# Antibody Fv designs against MalK

The target is the trehalose/maltose import ATP-binding protein MalK, from Euryarchaeota.

Target sequence: MPHHLSGGEKKRVAIAGILAMEPQVVVLDEPTAGLDPRGVADLVAFVNRLPDEYGMTVIFSTHQVDLVAEMADFVYVIDQGKVAATGTVEEIFDRPELLARTRLDVPVIPRLIRSLQEEGIAIDMAYTYDGAKKSFFDACTRRP

Starting Fv, numbered sequentially along each chain: VH: DVQLQESGPGLVKPSQSLSLTCTVTGYSINSNYKWNWIRQFPGNELEWMGYIKHDEDTRYNPSLKSRISITRDTSKNQFFLQLNPVTTEDTATYYCARGGRGHSNLDYWGQGTLVTVSA VL: DIKMTQSPSLMSASPGEKVTMTCSASSSALFSYWYQQKPRSSPKPWIYLTFFLASGVPARFSGSGSGTSYSLTISSMEAEDAATYYCQQRYGRVLTFGAGTKLEIK

Backbone model:
Amino acid sequence: MPHHLSGGEKKRVAIAGILAMEPQVVVLDEPTAGLDPRGVADLVAFVNRLPDEYGMTVIFSTHQVDLVAEMADFVYVIDQGKVAATGTVEEIFDRPELLARTRLDVPVIPRLIRSLQEEGIAIDMAYTYDGAKKSFFDACTRRP
Amino acid sequence: DVQLQESGPGLVKPSQSLSLTCTVTGYSINSNYKWNWIRQFPGNELEWMGYIKHDEDTRYNPSLKSRISITRDTSKNQFFLQLNPVTTEDTATYYCARGGRGHSNLDYWGQGTLVTVSA
Amino acid sequence: DIKMTQSPSLMSASPGEKVTMTCSASSSALFSYWYQQKPRSSPKPWIYLTFFLASGVPARFSGSGSGTSYSLTISSMEAEDAATYYCQQRYGRVLTFGAGTKLEIK
Repeated sequence: MPHHLSGGEKKRVAIAGILAMEPQVVVLDEPTAGLDPRGVADLVAFVNRLPDEYGMTVIFSTHQVDLVAEMADFVYVIDQGKVAATGTVEEIFDRPELLARTRLDVPVIPRLIRSLQEEGIAIDMAYTYDGAKKSFFDACTRRP
Repeated sequence: DVQLQESGPGLVKPSQSLSLTCTVTGYSINSNYKWNWIRQFPGNELEWMGYIKHDEDTRYNPSLKSRISITRDTSKNQFFLQLNPVTTEDTATYYCARGGRGHSNLDYWGQGTLVTVSA
Repeated sequence: DIKMTQSPSLMSASPGEKVTMTCSASSSALFSYWYQQKPRSSPKPWIYLTFFLASGVPARFSGSGSGTSYSLTISSMEAEDAATYYCQQRYGRVLTFGAGTKLEIK
């Protein structure tokens, strides 16, 4: 029995307890809450591997739009207890009227890339760090 | 109670095919579990070889990918290992084991069968 | 291409001693699994999902760790604990075993 667990370790133990019951669907309420930045990064990497490696559906809630961009395959935007929109990360964050109405920010990565595109830079939109890295690499090395 | 039992030839010549059968009693292999083969070399090192699932989905250790095939026959409640071609380095005790559907715990193991590959 | 190392490969402990063995890997795993094997027997599940004891495993055993390093601990060694212990990790859908730690009673 572990003695003094960090916040991230406590969340890993809780998820392990859920997995021991072999569920098909796991629901996580604000899973990164209370974690320092390293703990957030570790938990994001951990949760992202669960659907593919353990064959389960993960549903999570968060107020952090950057977390949505890095973790979600499909998004439900809840406003005043109702579903205001659904879609992929791209579909949700490419709707300025929805963002204004629900007071959602654009995640940092697409916001930066959009600003570069507005300055005339030919770079493909991306919503994740790895996606952006590829877009910048492709823009810089198109010629062999 | 769930039981797994390996069977097959104990001696195989190099360059030929190794074929083993795992007979499962007490539980249906047409279930949402993973049906694994693991081997243990003479130095006691364990190697996971692969599994088959109820939908015929298979996964293999990359070190064996061109040589291994795992199949099953639900009417006999059996699953099978084929390793072709073999060398003397494939000499090992071969186990079959059940793996959990939602995690990697190998909860039931057969007693193992020694296969010697020699000329 | 995952390299896993169990340390130590061989150890001895007197009855009542605390025992800790480790399993390290070149890549991060989500959880660790441990198996106990005695001579002429199949491996037995011992610890799963890093933290939980398999059925019948004494409470003196515990598991811990994350990322690239996991441990099995026996709070107070008993003679029946002498065995070889293997860690196992999962990477995608591939299972990888450590080389084992042989634990002997003094």

All structures and mutation effects here are inferred from computational predictions, not measured.

## VH G102Q

VH G102Q is expected to hurt binding relative to the starting design, our first reference. The CDR-H3 glycine only grazes target E22 and Y54. With glutamine there is no reliable pose, so the cause is unclear.

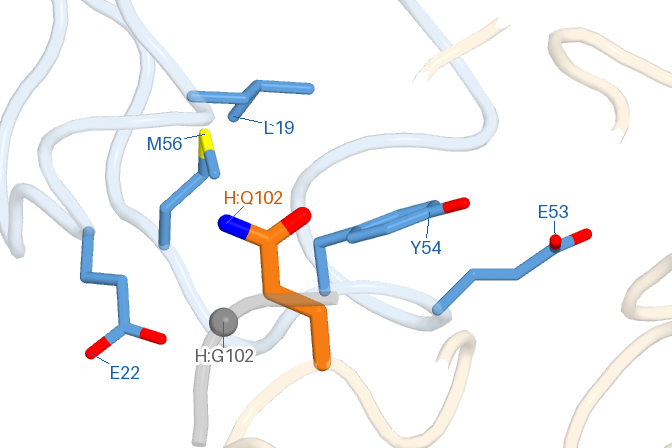
VH G102Q overlaid on the reference pose near target L19, E22 and Y54, with the old side chain gray, the new one orange and target residues blue. Only one of the repeated predictions is pictured each time, with dashes for its possible hydrogen bonds; the text counts only contacts that most of the models share.

## VL A29I

VL A29I is also expected to hurt. This CDR-L1 alanine sits at the edge of target R49. A larger, branched side chain may fit poorly here, though the variant's placement is too uncertain to tell.

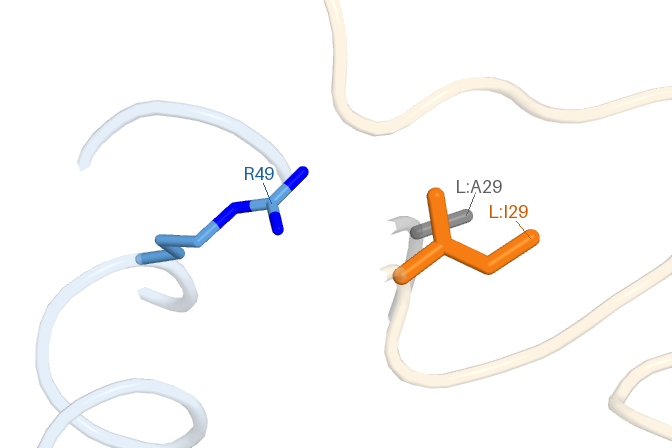
VL A29I overlaid on the reference pose beside target R49.

## VH R101Y, VL S28I and VL L30V

Together, VH R101Y, VL S28I and VL L30V are expected to hurt greatly. In the reference, VH R101 forms a salt bridge with target E22, and the VL S28 backbone hydrogen-bonds to target R49. VL L30 rests against target F46, R49 and Y54. No dependable pose remains, and the loss cannot be assigned to one mutation.

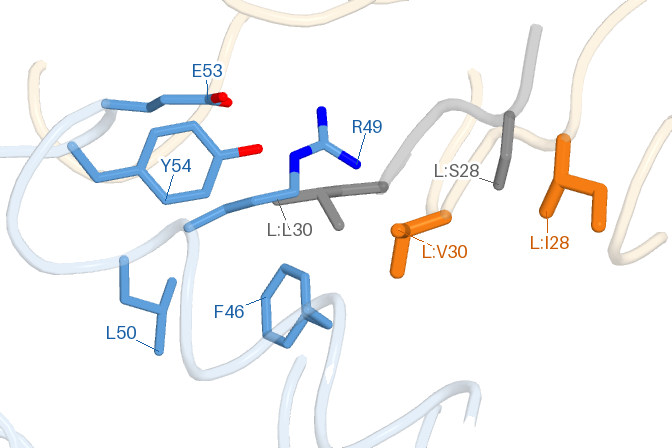
VL L30V and S28I near target F46, R49 and Y54.

## VL L30D, F31Y and F51K

We expect VL L30D, F31Y and F51K to hurt badly. VL L30 and F31 share target F46 and Y54, with F31 also covering target A16 and L19. VL F51 lies against target R12, V13 and A16. The new pose is uncertain, but adding two charges and a hydroxyl probably suits this largely nonpolar helical surface poorly.

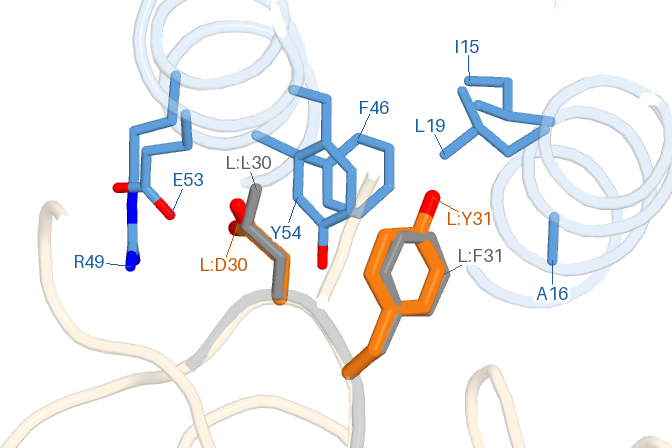
VL F31Y and L30D overlaid on the reference pose near target A16, L19, F46 and Y54.

## VH G102T, VL F31W and VL L49M

The combination of VH G102T, VL F31W and VL L49M is expected to hurt severely. VL L49 ordinarily covers target L19 and A20, next to the patch under VL F31. Both VL replacements stay hydrophobic, so shape may matter, but without a trustworthy pose the VH mutation is equally suspect.

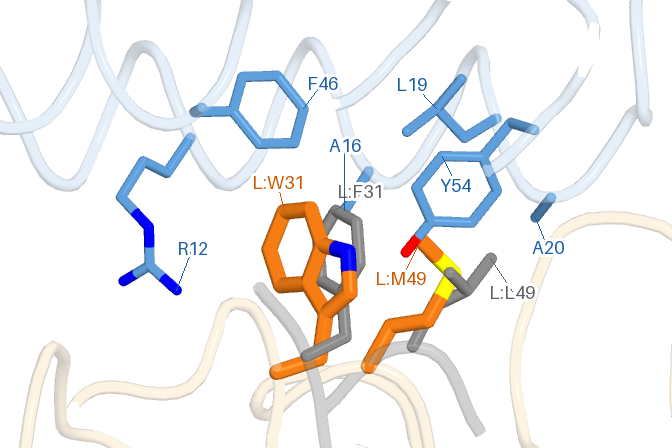
VL F31W and L49M near target A16, L19, A20 and F46.

## VH H103D, VL G92E and VL R93F

VH H103D with VL G92E and R93F is expected to hurt. In the reference, VH H103 hydrogen-bonds to target E22, VL G92 skims target E53, and VL R93 pairs with target D52. The model cannot place the variant with confidence. Repulsion is plausible, since two acids arrive beside target acids and a positive charge disappears.

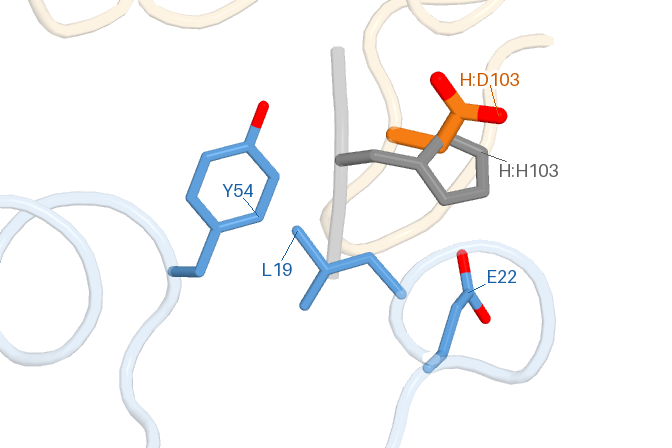
VH H103D near target L19, E22 and Y54.

## VH R101L, VL F52K and VL G92S

Combining VH R101L, VL F52K and VL G92S is expected to hurt too. Leucine cannot keep the salt bridge to target E22, and lysine brings a charge where VL F52 covers target A16 and G17. Either could contribute, as could the serine near target E53, but the pose is unresolved.

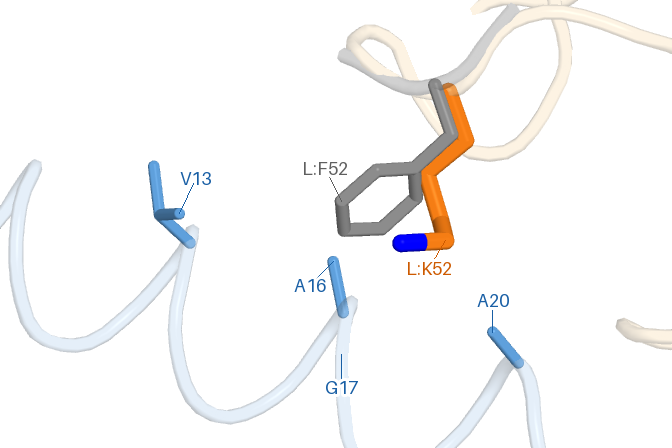
VL F52K overlaid on the reference pose near target A16 and G17.

## VH Y33S

VH Y33S is expected to make little difference. The CDR-H1 tyrosine just brushes target E22, and serine makes no consistent contact. The VH R101 salt bridge also disappears, suggesting that it is dispensable. The reference keeps tyrosine.

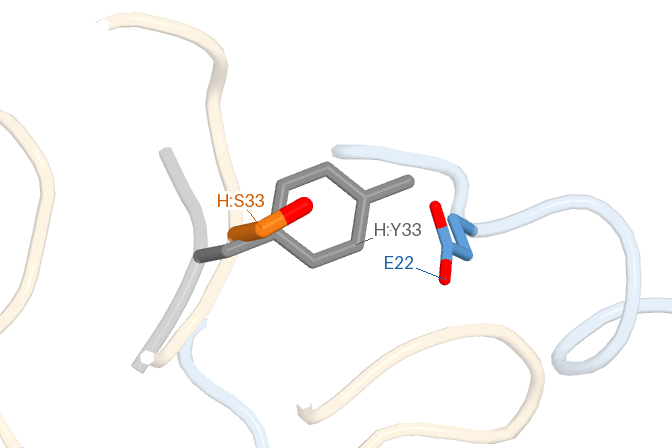
VH Y33S near target E22.

## VH S104K

VH S104K is expected to help and becomes the reference. Serine lightly touches target Y54, while lysine lightly touches target A20 and E22. Its positive charge may suit the nearby glutamate, but the clearer changes are elsewhere. VH R101 trades its salt bridge for a hydrogen bond to the target P23 backbone. VH H103 loses its bond to target E22 and meets target L19, while VL L30 reaches target L50.

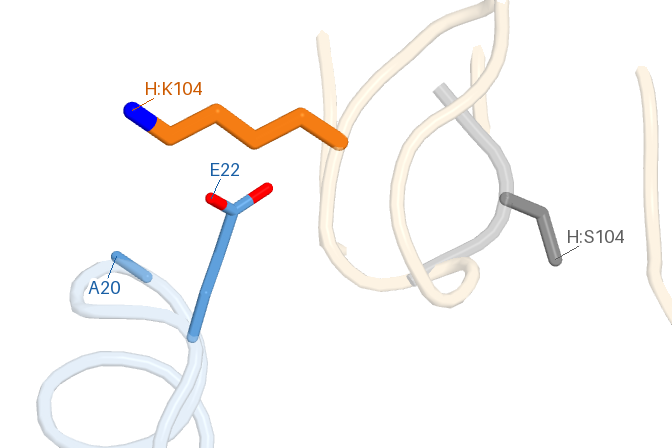
VH S104K near target A20 and E22, with the old binder overlaid on the new pose.

## VH G102I

On the new reference, VH G102I is expected to hurt. Isoleucine packs against target L19, E22, P23 and Y54, far more than glycine does. However, neighboring VH H103 leaves target L19 and Y54, instead touching target A20 and bonding to E22. The two bulky side chains may compete for space.

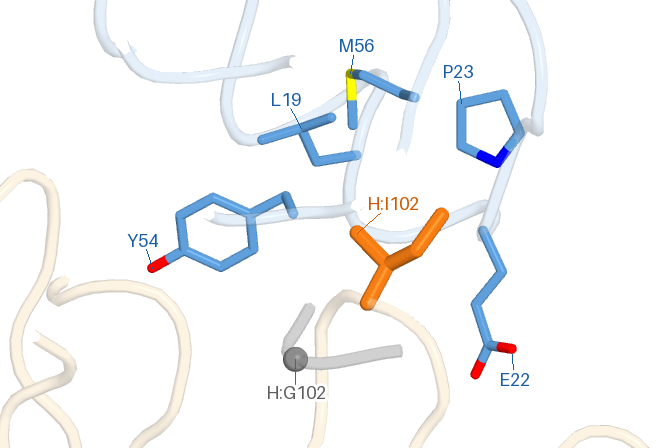
VH G102I among target L19, E22, P23 and Y54.

## VH K104G, VL R90L and VL G92S

We expect VH K104G, VL R90L and VL G92S to hurt. In CDR-L3, leucine keeps the contact of VL R90 with target Y54 but lacks its hydrogen bond to the target E53 backbone. VL S92 loses the backbone bond that glycine makes to target E53. These losses, or removal of the VH lysine, could explain the drop.

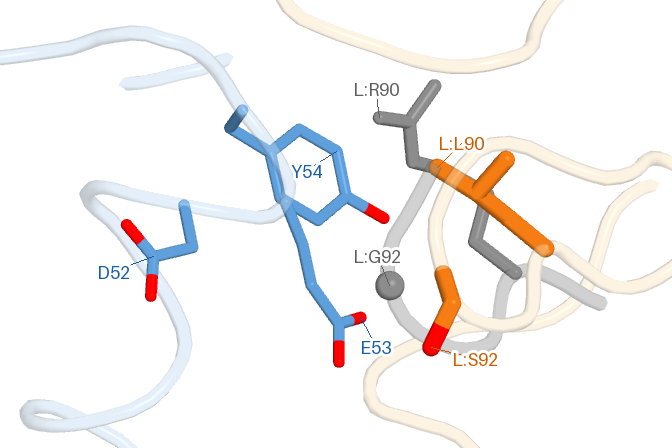
VL R90L and G92S near target D52, E53 and Y54.

## VL R90I

Alone, VL R90I is expected to hurt. Isoleucine still touches target Y54, but its side chain cannot hydrogen-bond to the target E53 backbone. VH R101 also loses its bonds to the backbone of target E22 and P23. In this setting, nonpolar contact seems insufficient compensation.

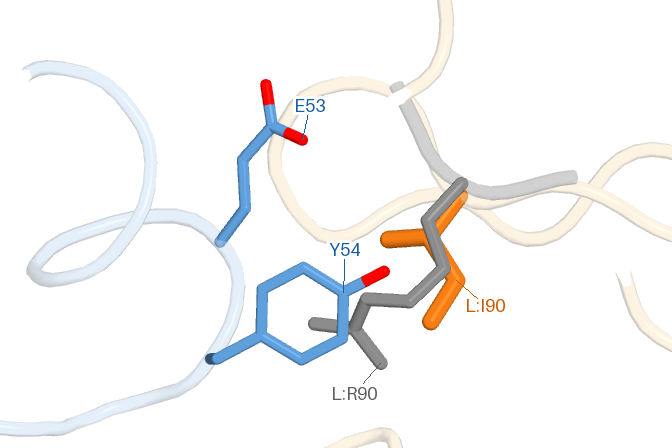
VL R90I beside target E53 and Y54.

## VH G102I, VH H103S and VL R90I

VH G102I, VH H103S and VL R90I together are expected to help, and all three enter the reference. VH I102 nestles against target L19, E22, P23 and M56, taking over much of the surface that histidine covered, and its backbone bonds to target E22. VH S103 bonds to that same glutamate through both backbone and side chain. VH K104 and VL I90 both contact target Y54.

Each isoleucine is unfavorable alone, so the small serine may make room for VH I102. VH H103S is not tested separately, however, and the gain belongs to the combination.

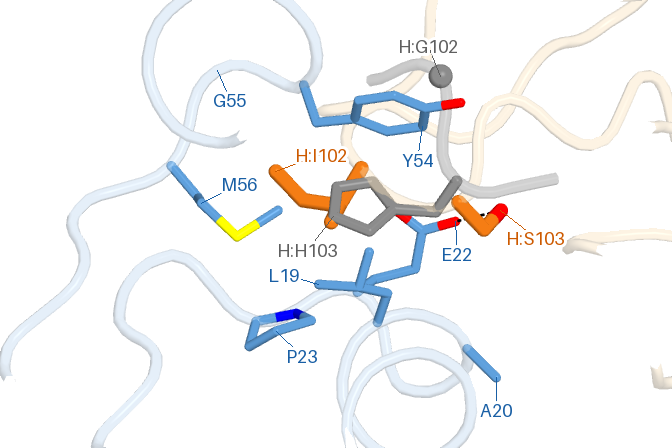
VH H103S and G102I near target L19, E22, P23 and M56.

## VH S103V

VH S103V is expected to hurt. Valine touches target A20 and E22, but both of serine's hydrogen bonds to E22 are gone. This position appears to benefit more from a small hydrogen-bond donor than from added nonpolar surface.

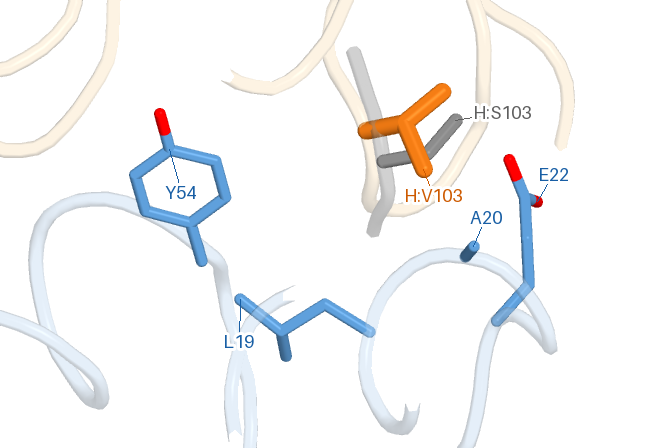
VH S103V near target A20 and E22.

## VH R101P and VL F52L

The pair VH R101P and VL F52L is expected to help, giving a new reference. Proline rests against target E22, giving up arginine's hydrogen bonds to target E22 and G55. Leucine keeps contact with target A16 but not G17. Elsewhere, VL S28 gains a bond to target R49 and VL Y48 meets target A20, while VL G65 and R93 lose bonds to target R12 and D52. Proline may stiffen CDR-H3 in a useful shape, though the two mutations cannot be separated.

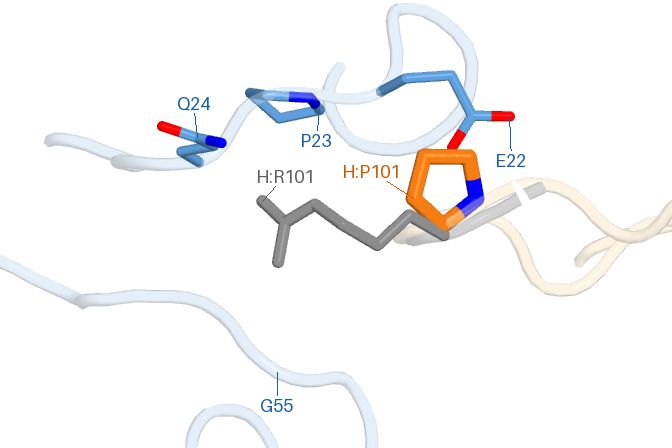
VH R101P near target E22, P23 and G55.

## VH K104M and VL I90L

With VH K104M and VL I90L, we expect essentially no change. Methionine keeps lysine's packing against target Y54 but loses the hydrogen bond to its backbone. Leucine meets the same tyrosine more fully than isoleucine does. VL G65 and R93 regain their bonds, while VH I102 leaves target L19. These shifts may cancel, and the reference stands.

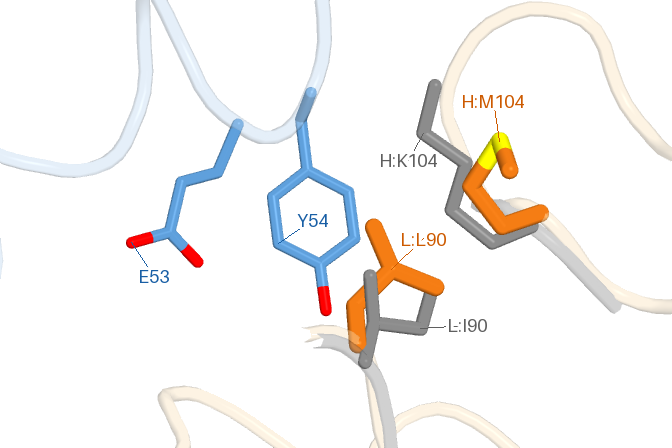
VH K104M and VL I90L near target E53 and Y54.

## What MalK favors in a binder

The best design carries VH R101P, G102I, H103S and S104K with VL F52L and R90I. It has a confidently modelled interface and is predicted to bind far better than the start.

Final sequence: VH: DVQLQESGPGLVKPSQSLSLTCTVTGYSINSNYKWNWIRQFPGNELEWMGYIKHDEDTRYNPSLKSRISITRDTSKNQFFLQLNPVTTEDTATYYCARGGPISKNLDYWGQGTLVTVSA VL: DIKMTQSPSLMSASPGEKVTMTCSASSSALFSYWYQQKPRSSPKPWIYLTFLLASGVPARFSGSGSGTSYSLTISSMEAEDAATYYCQQIYGRVLTFGAGTKLEIK

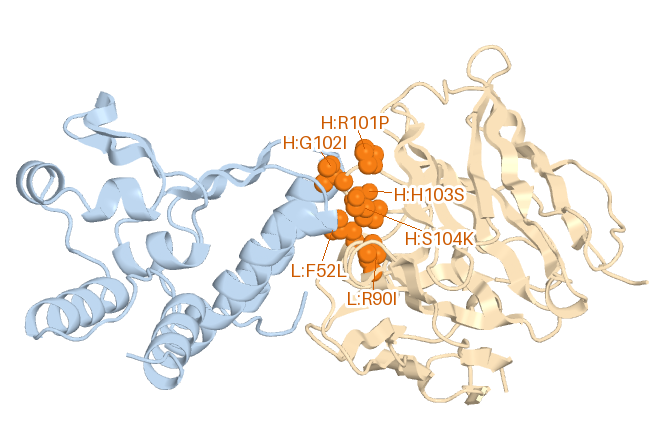
The final complex, with the target pale blue, the binder pale orange and side chains that differ from the start as orange spheres.

The predictions favor hydrophobic coverage of target V13, A16, L19, A20, F46 and Y54. Leucines at VL 30, 49 and 52 and phenylalanines at VL 31 and 51 supply it. Around this patch, VL S28 hydrogen-bonds to target R49 and VL Y33 to target Y54.

At the target loop containing E22 and P23, they favor a CDR-H3 with proline at VH 101, isoleucine at 102 and a small donor, serine, at 103. Hydrogen bonds to target E22 serve without the original salt bridge. A long side chain at VH 104 lies against target Y54, and its charge may be optional.

The predictions disfavor enlarging VH 102 while histidine remains at 103, valine in place of VH S103, and isoleucine at VL 29. Charges on the nonpolar patch, reshaping VL F31 and L49, and acids near target E22 or E53 also look unfavorable, although that evidence comes only from combined mutations.